# Substitutions in a minibinder against Brucella abortus BAB1_0506

The target was the UPF0301 protein BAB1_0506 from Brucella abortus.

Target sequence: MTTHRKPSQEQGFLNGQFLLAMPGMSDERFARSVVYICAHSDEGAMGFIINQLQPVQFPDLLRQIGVIGEEDLIILPDRAQHMVVRNGGPVDRTRGFVLHSDDYMVDSTMPVSDDVCLTATVDILRAIYGGGGPERALMALGYSGWAPGQLEMEVAENGWLTCDAPLDMLFDSDIEGKYSRLMLHMGIDMSRLVFDAGHA

Starting binder sequence: MREYELSEEELEEIRRAAERAVDRFMREAERKGMSEEDMLSAVQLRLLRFLLYLRDNGESEETISEFAKEFRKALRDYLRRRRR

All structures and effects described here came from computational prediction, not from measurement.

## 1. Arg46 to Glu

Binder Arg46, in helix 2, formed a salt bridge with target Glu43. Changing it to Glu was predicted to be severely damaging. No reliable complex emerged, probably because attraction to Glu43 became repulsion.

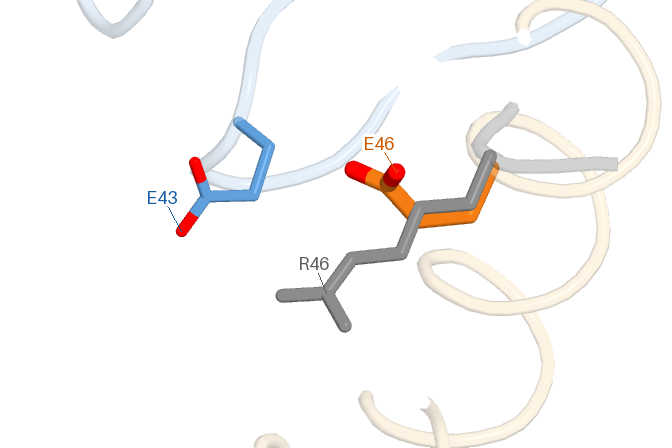
Arg46 to Glu beside target Glu43, with the old side chain gray, the new one orange and target residues blue. Here and below, any dashes link polar atoms that lie close in one sampled model; the text follows the consensus of the predictions, so the two can differ.

## 2. Met34 to Phe

Met34, in a binder loop, only grazed target Asp42. Phe here was expected to enhance affinity, and the mutant became the parent sequence. The ring rested against Asp42, perhaps filling the space better than the flexible Met.

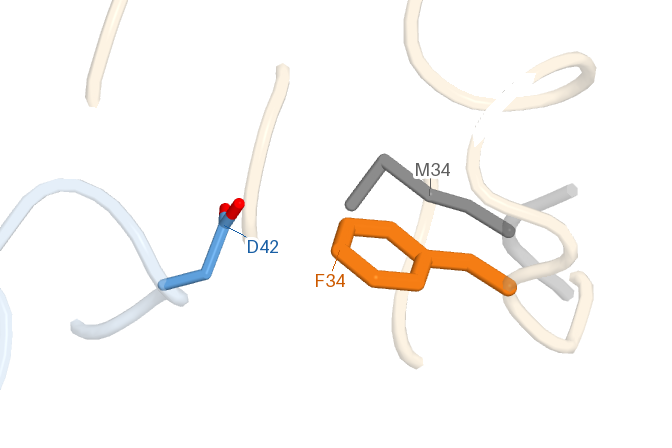
Met34 to Phe beside target Asp42.

## 3. Ser41 to Gly

Binder Ser41, in helix 2, lay against target Phe13 and hydrogen-bonded to target Asn15. Gly was expected to reduce affinity sharply. It merely brushed target His40 and Ser41, and the lost side-chain contacts apparently mattered in this parent sequence.

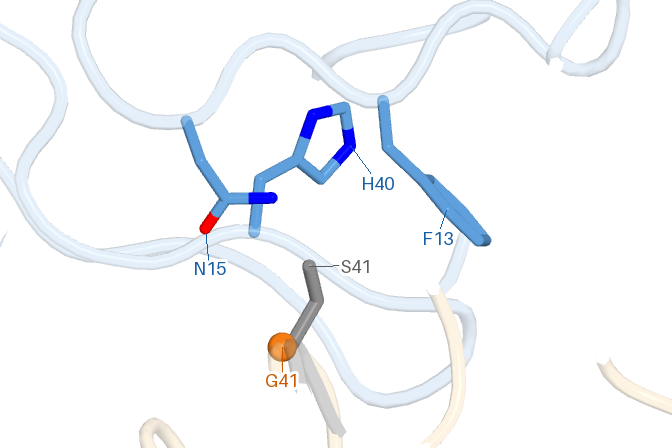
Ser41 to Gly near target Phe13, Asn15 and His40.

## 4. Leu47 to Val and Arg49 to Glu

In helix 2, Leu47 contacted target Met110, and Arg49 hydrogen-bonded to the backbone of target Glu43. Substituting Val and Glu, respectively, was predicted to be highly damaging. The binding mode became uncertain. Either the shorter hydrophobic side chain or the added acid near Glu43 could have been responsible.

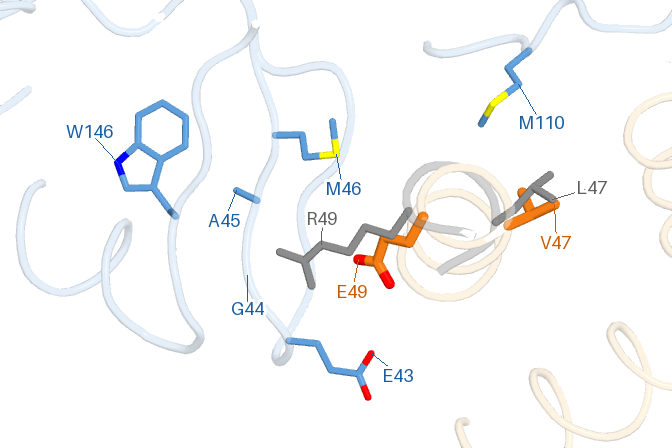
Leu47 to Val and Arg49 to Glu, overlaid on the parent pose, near target Glu43 and Met110.

## 5. Arg46 to Gln

Neutral Gln replaced Arg46, the salt-bridge partner of target Glu43. A large drop in affinity was predicted. The binder again lacked a dependable placement, suggesting that the positive charge itself was needed.

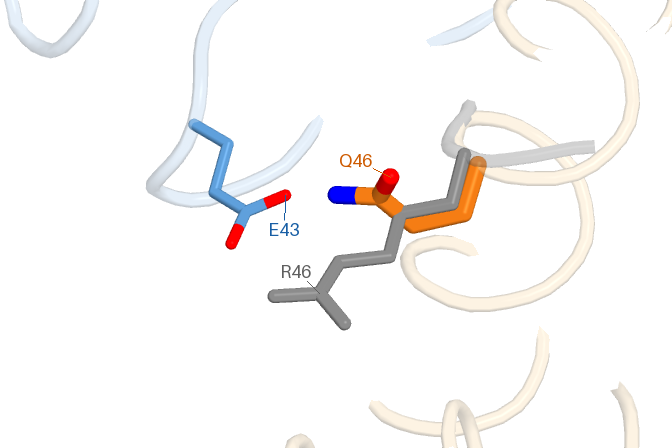
Arg46 to Gln, overlaid on the parent pose, beside target Glu43.

## 6. Gln44 to Arg

Gln44, in helix 2, hydrogen-bonded to the backbone of target Pro111. Arg was predicted to be advantageous and was carried forward. It kept that bond and added contacts with target Ala39, Met110 and Val112, likely through its longer reach. Binder Lys69 also gained a salt bridge with target Asp107.

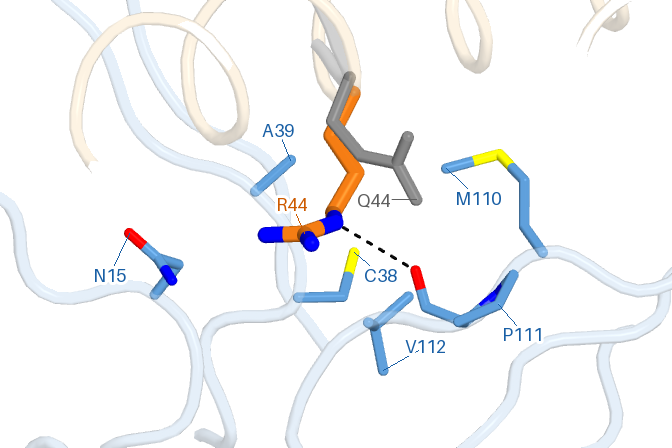
Gln44 to Arg among target Ala39, Met110, Pro111 and Val112.

## 7. Leu52 to Met

Leu52, in helix 2, sat against target Met46, Phe97 and Tyr143. With Met there, affinity was expected to fall steeply. Met kept those partners and reached target Arg95, but binder Arg55 stopped packing against Arg95, and Lys69 lost its salt bridge. Disturbance of other contacts may have been the cost.

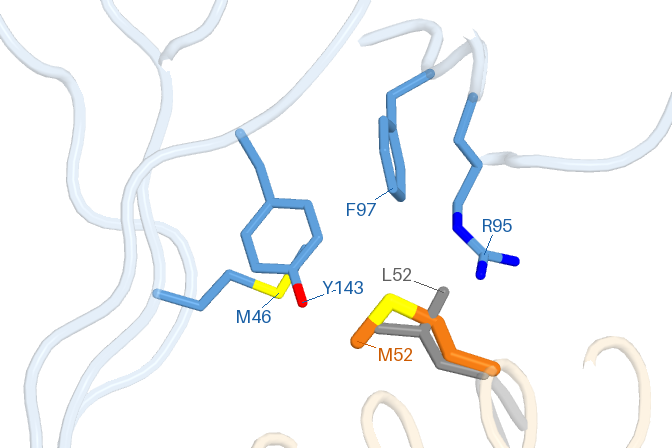
Leu52 to Met among target Met46, Arg95, Phe97 and Tyr143.

## 8. Lys69 to Gln

Lys69, in helix 3, met target Asp107 through packing, a salt bridge and a backbone hydrogen bond. Gln was predicted to be very damaging. Only the packing survived, so the lost polar interactions were the likely cause.

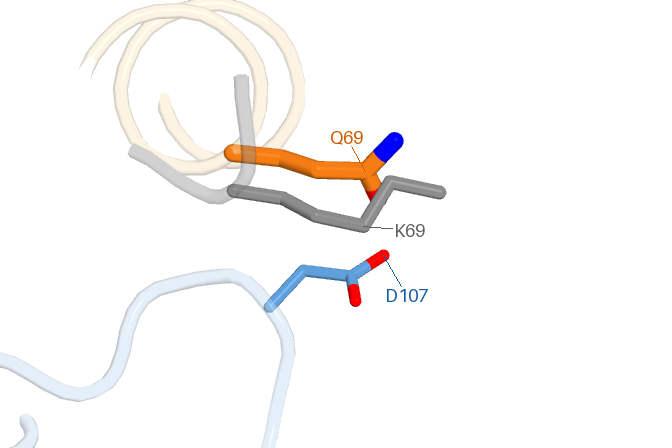
Lys69 to Gln beside target Asp107.

## 9. Glu61 to Tyr

Glu61, in helix 3, contacted target Thr121 and Val122 and hydrogen-bonded to the latter's backbone. Tyr was expected to reduce affinity greatly. It kept Thr121 and bonded to target Asp123, but left Val122. The bulky ring may have fitted poorly at this helix end.

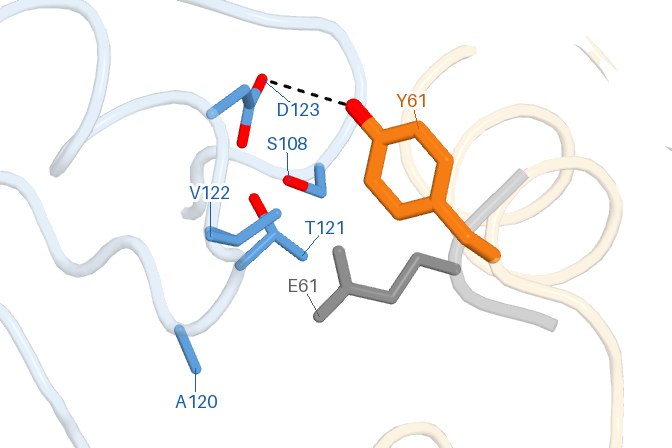
Glu61 to Tyr near target Thr121, Val122 and Asp123.

## 10. Ala68 to Ile

Ala68, in helix 3, touched target Ser108. Ile was expected to enhance affinity and entered the parent sequence. It also reached target Met110, plausibly improving hydrophobic packing, while binder Arg44 gained a hydrogen bond to the backbone of target Val112.

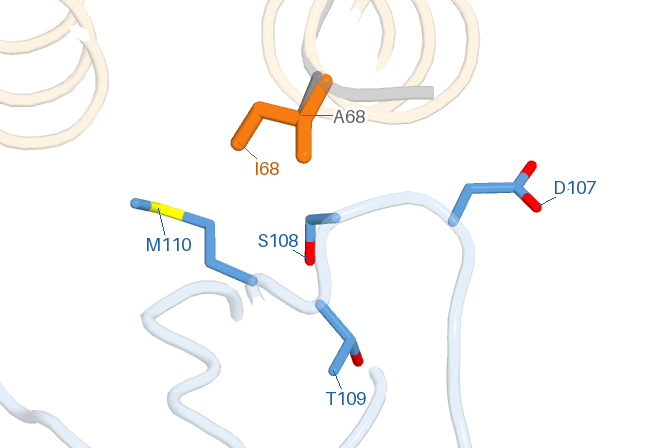
Ala68 to Ile near target Ser108 and Met110.

## 11. Asp38 to Tyr and Leu52 to Trp

In helix 2, Asp38 lay against target Gln11 and Phe13, and Leu52 against target Met46, Phe97 and Tyr143. The mutant with Tyr38 and Trp52 was predicted to be severely damaging. No credible complex formed. Either large ring might have crowded the interface.

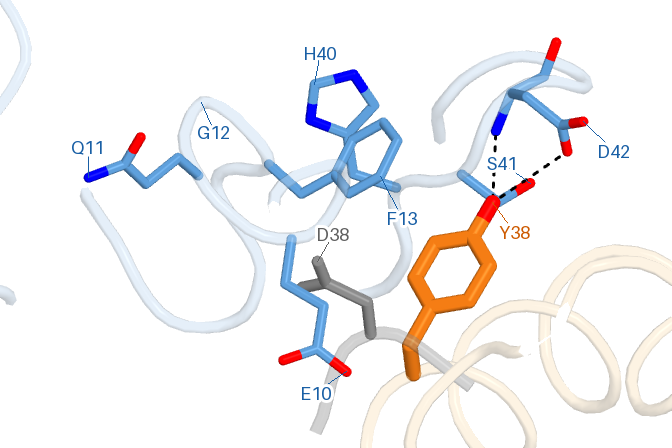
Asp38 to Tyr near target Gln11 and Phe13.

## 12. Ser41 to Gly

Binder Ser41 now hydrogen-bonded to target Asn15 and the backbone of target His40. In this parent sequence, Gly was predicted to be advantageous, and it was retained. Gly made little contact itself, but binder Arg44 gained the backbone of target Cys38 and packing against target Ala39. Removing the side chain may have made room for Arg44, which mutant 3 lacked.

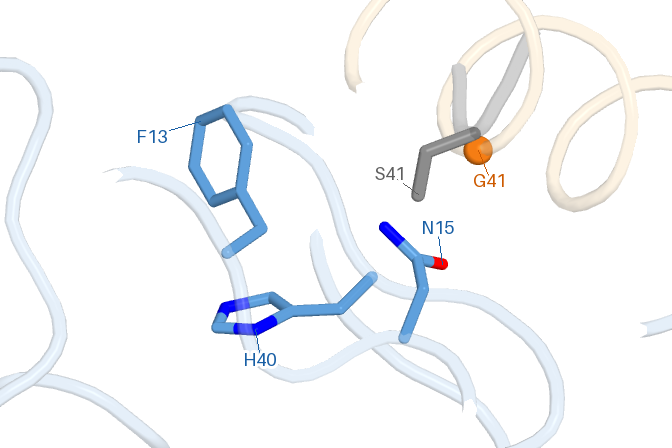
Ser41 to Gly near target Phe13, Asn15 and His40.

## 13. Arg44 to Leu

Arg44 hydrogen-bonded to target Asn15 and the backbones of target Cys38, Pro111 and Val112. Leu was expected to reduce affinity substantially. It packed against target Ala39, Met110 and Val112, but its hydrocarbon side chain could supply none of those bonds, which probably explained the loss.

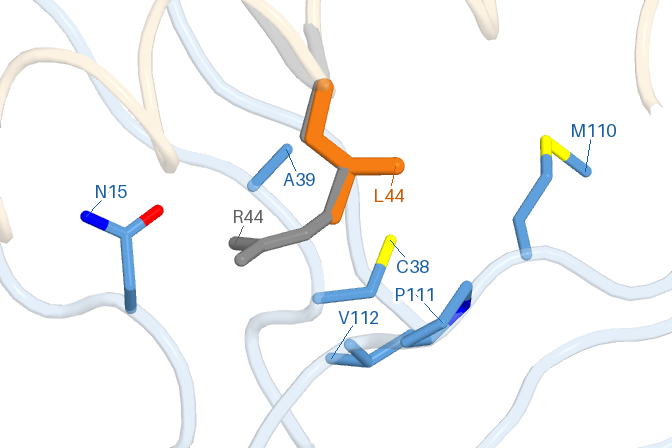
Arg44 to Leu among target Asn15, Cys38, Pro111 and Val112.

## 14. Leu45 to Phe and Lys69 to Asn

Leu45, in helix 2, covered target Ala39, Glu43, Gly44 and Ala45, while Lys69 contacted target Asp107. Phe45 with Asn69 was predicted to be damaging. Both kept their partners, but binder Arg44 and Arg49 lost bonds to the backbones of target Cys38 and Glu43, respectively. Phe may have nudged helix 2, although neither substitution was tested alone.

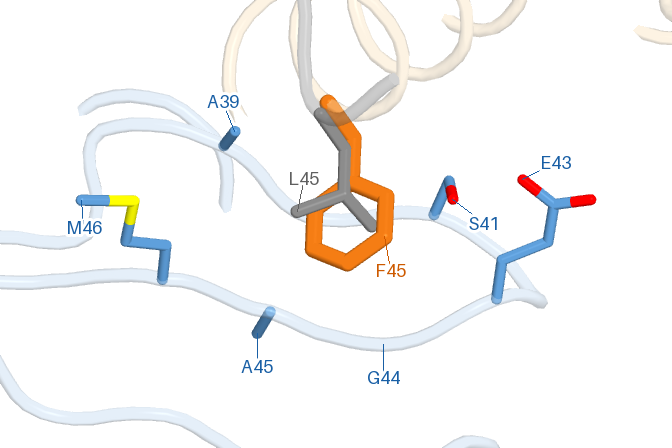
Leu45 to Phe near target Ala39, Glu43, Gly44 and Ala45.

## 15. Leu52 to Met and Arg55 to Gln

Leu52 contacted target Met46, Phe97 and Tyr143. Arg55, a helical turn away, bonded to the backbone of target Ala120 but lay against the similarly charged target Arg95. Met52 with Gln55 was expected to enhance affinity, and both were carried forward. Met traded Phe97 for Arg95, while Gln kept the Ala120 bond and hydrogen-bonded to Arg95. Relief of repulsion may have helped, but the two contributions could not be separated.

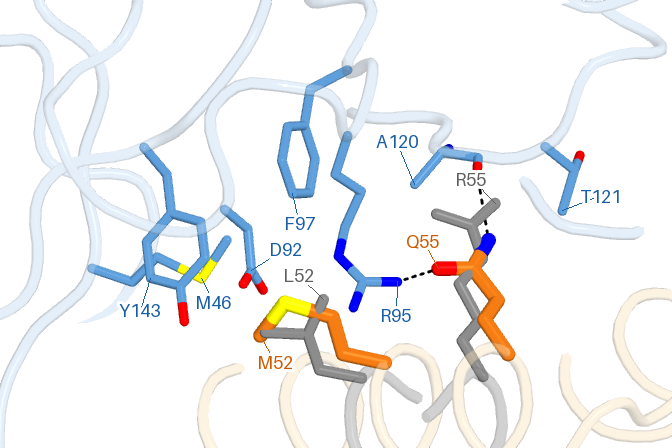
Leu52 to Met and Arg55 to Gln near target Met46, Arg95, Ala120 and Tyr143.

## 16. Glu61 to Asp

Glu61 contacted target Thr121 and Val122, close to the acidic target Asp123. Shortening it to Asp was predicted to be tolerated, with no clear gain, so Glu stayed. Asp touched only Thr121. Reduced repulsion from Asp123 and new contacts of binder Ser65 with target Asp107 and Ser108 may have offset losing Val122.

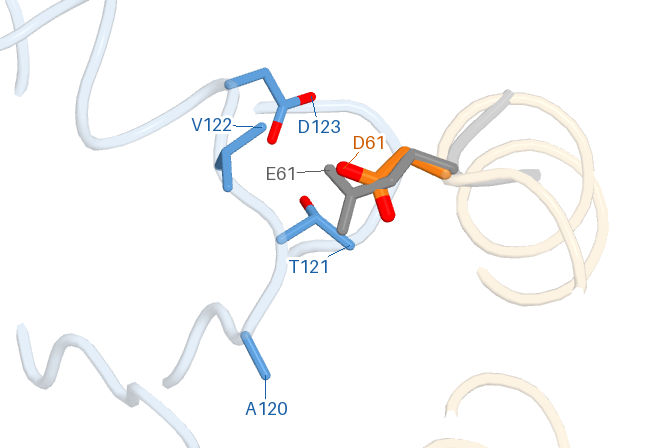
Glu61 to Asp near target Thr121, Val122 and Asp123.

## 17. Arg72 to Lys

Arg72, in helix 3, touched target Met105 and Pro111 and bonded to the backbones of target Asp107 and Thr109. Lys was expected to leave affinity about unchanged and was not adopted. It preserved those backbone bonds, which apparently sufficed even though binder Lys69 lost its polar links to Asp107.

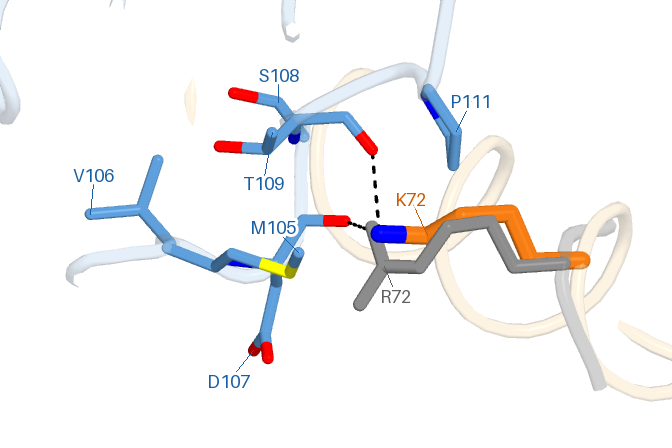
Arg72 to Lys near target Met105, Asp107, Thr109 and Pro111.

## 18. Arg46 to Ala

Arg46, still paired with target Glu43, was cut back to Ala. This was predicted to be highly damaging. As with Glu and Gln, no trustworthy pose remained, again pointing to the salt bridge.

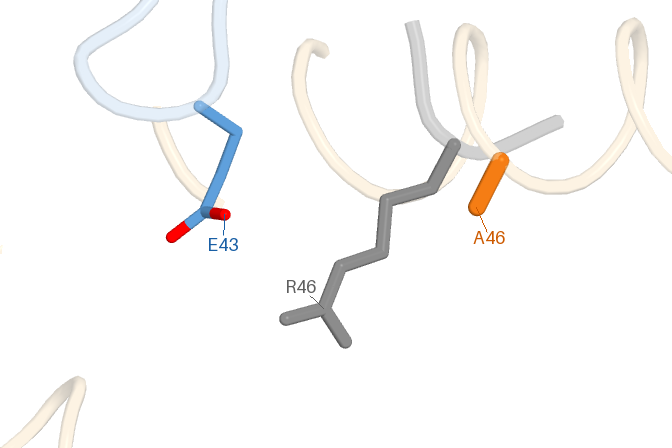
Arg46 to Ala beside target Glu43.

## The resulting design and the target's preferences

Mutant 15 was the best overall, with a confidently modelled interface and a predicted affinity far above the starting binder's. It carried Phe34, Gly41, Arg44, Met52, Gln55 and Ile68.

Final binder sequence: MREYELSEEELEEIRRAAERAVDRFMREAERKGFSEEDMLGAVRLRLLRFLMYLQDNGESEETISEFIKEFRKALRDYLRRRRR

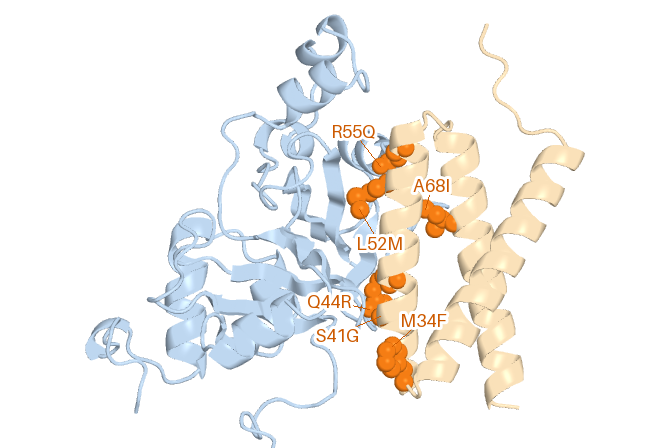
The final complex, with the target pale blue, the binder pale orange and side chains that differ from the start as orange spheres.

The predictions favored Arg at binder position 46, facing target Glu43, and at 44, bonding to the target backbone at Cys38, Pro111 and Val112. Lys69 suited target Asp107, although its salt bridge came and went, and either Arg or Lys served at 72. Hydrophobic contact was favored from Phe34 beside target Asp42 and Ile68 beside target Met110, with binder Leu45, Leu47 and Leu48 retained.

Other preferences depended on context. Gly41 helped only once Arg44 and Ile68 were present, and Met52 was favored only in a later parent sequence, together with neutral Gln55 facing target Arg95. The predictions argued against acidic or neutral residues at 46, Leu at 44, Gln at 69 and Tyr at 61. Large rings at 38, 45 and 52, Val47 and Glu49 were also suspect, though each was tested only in a pair.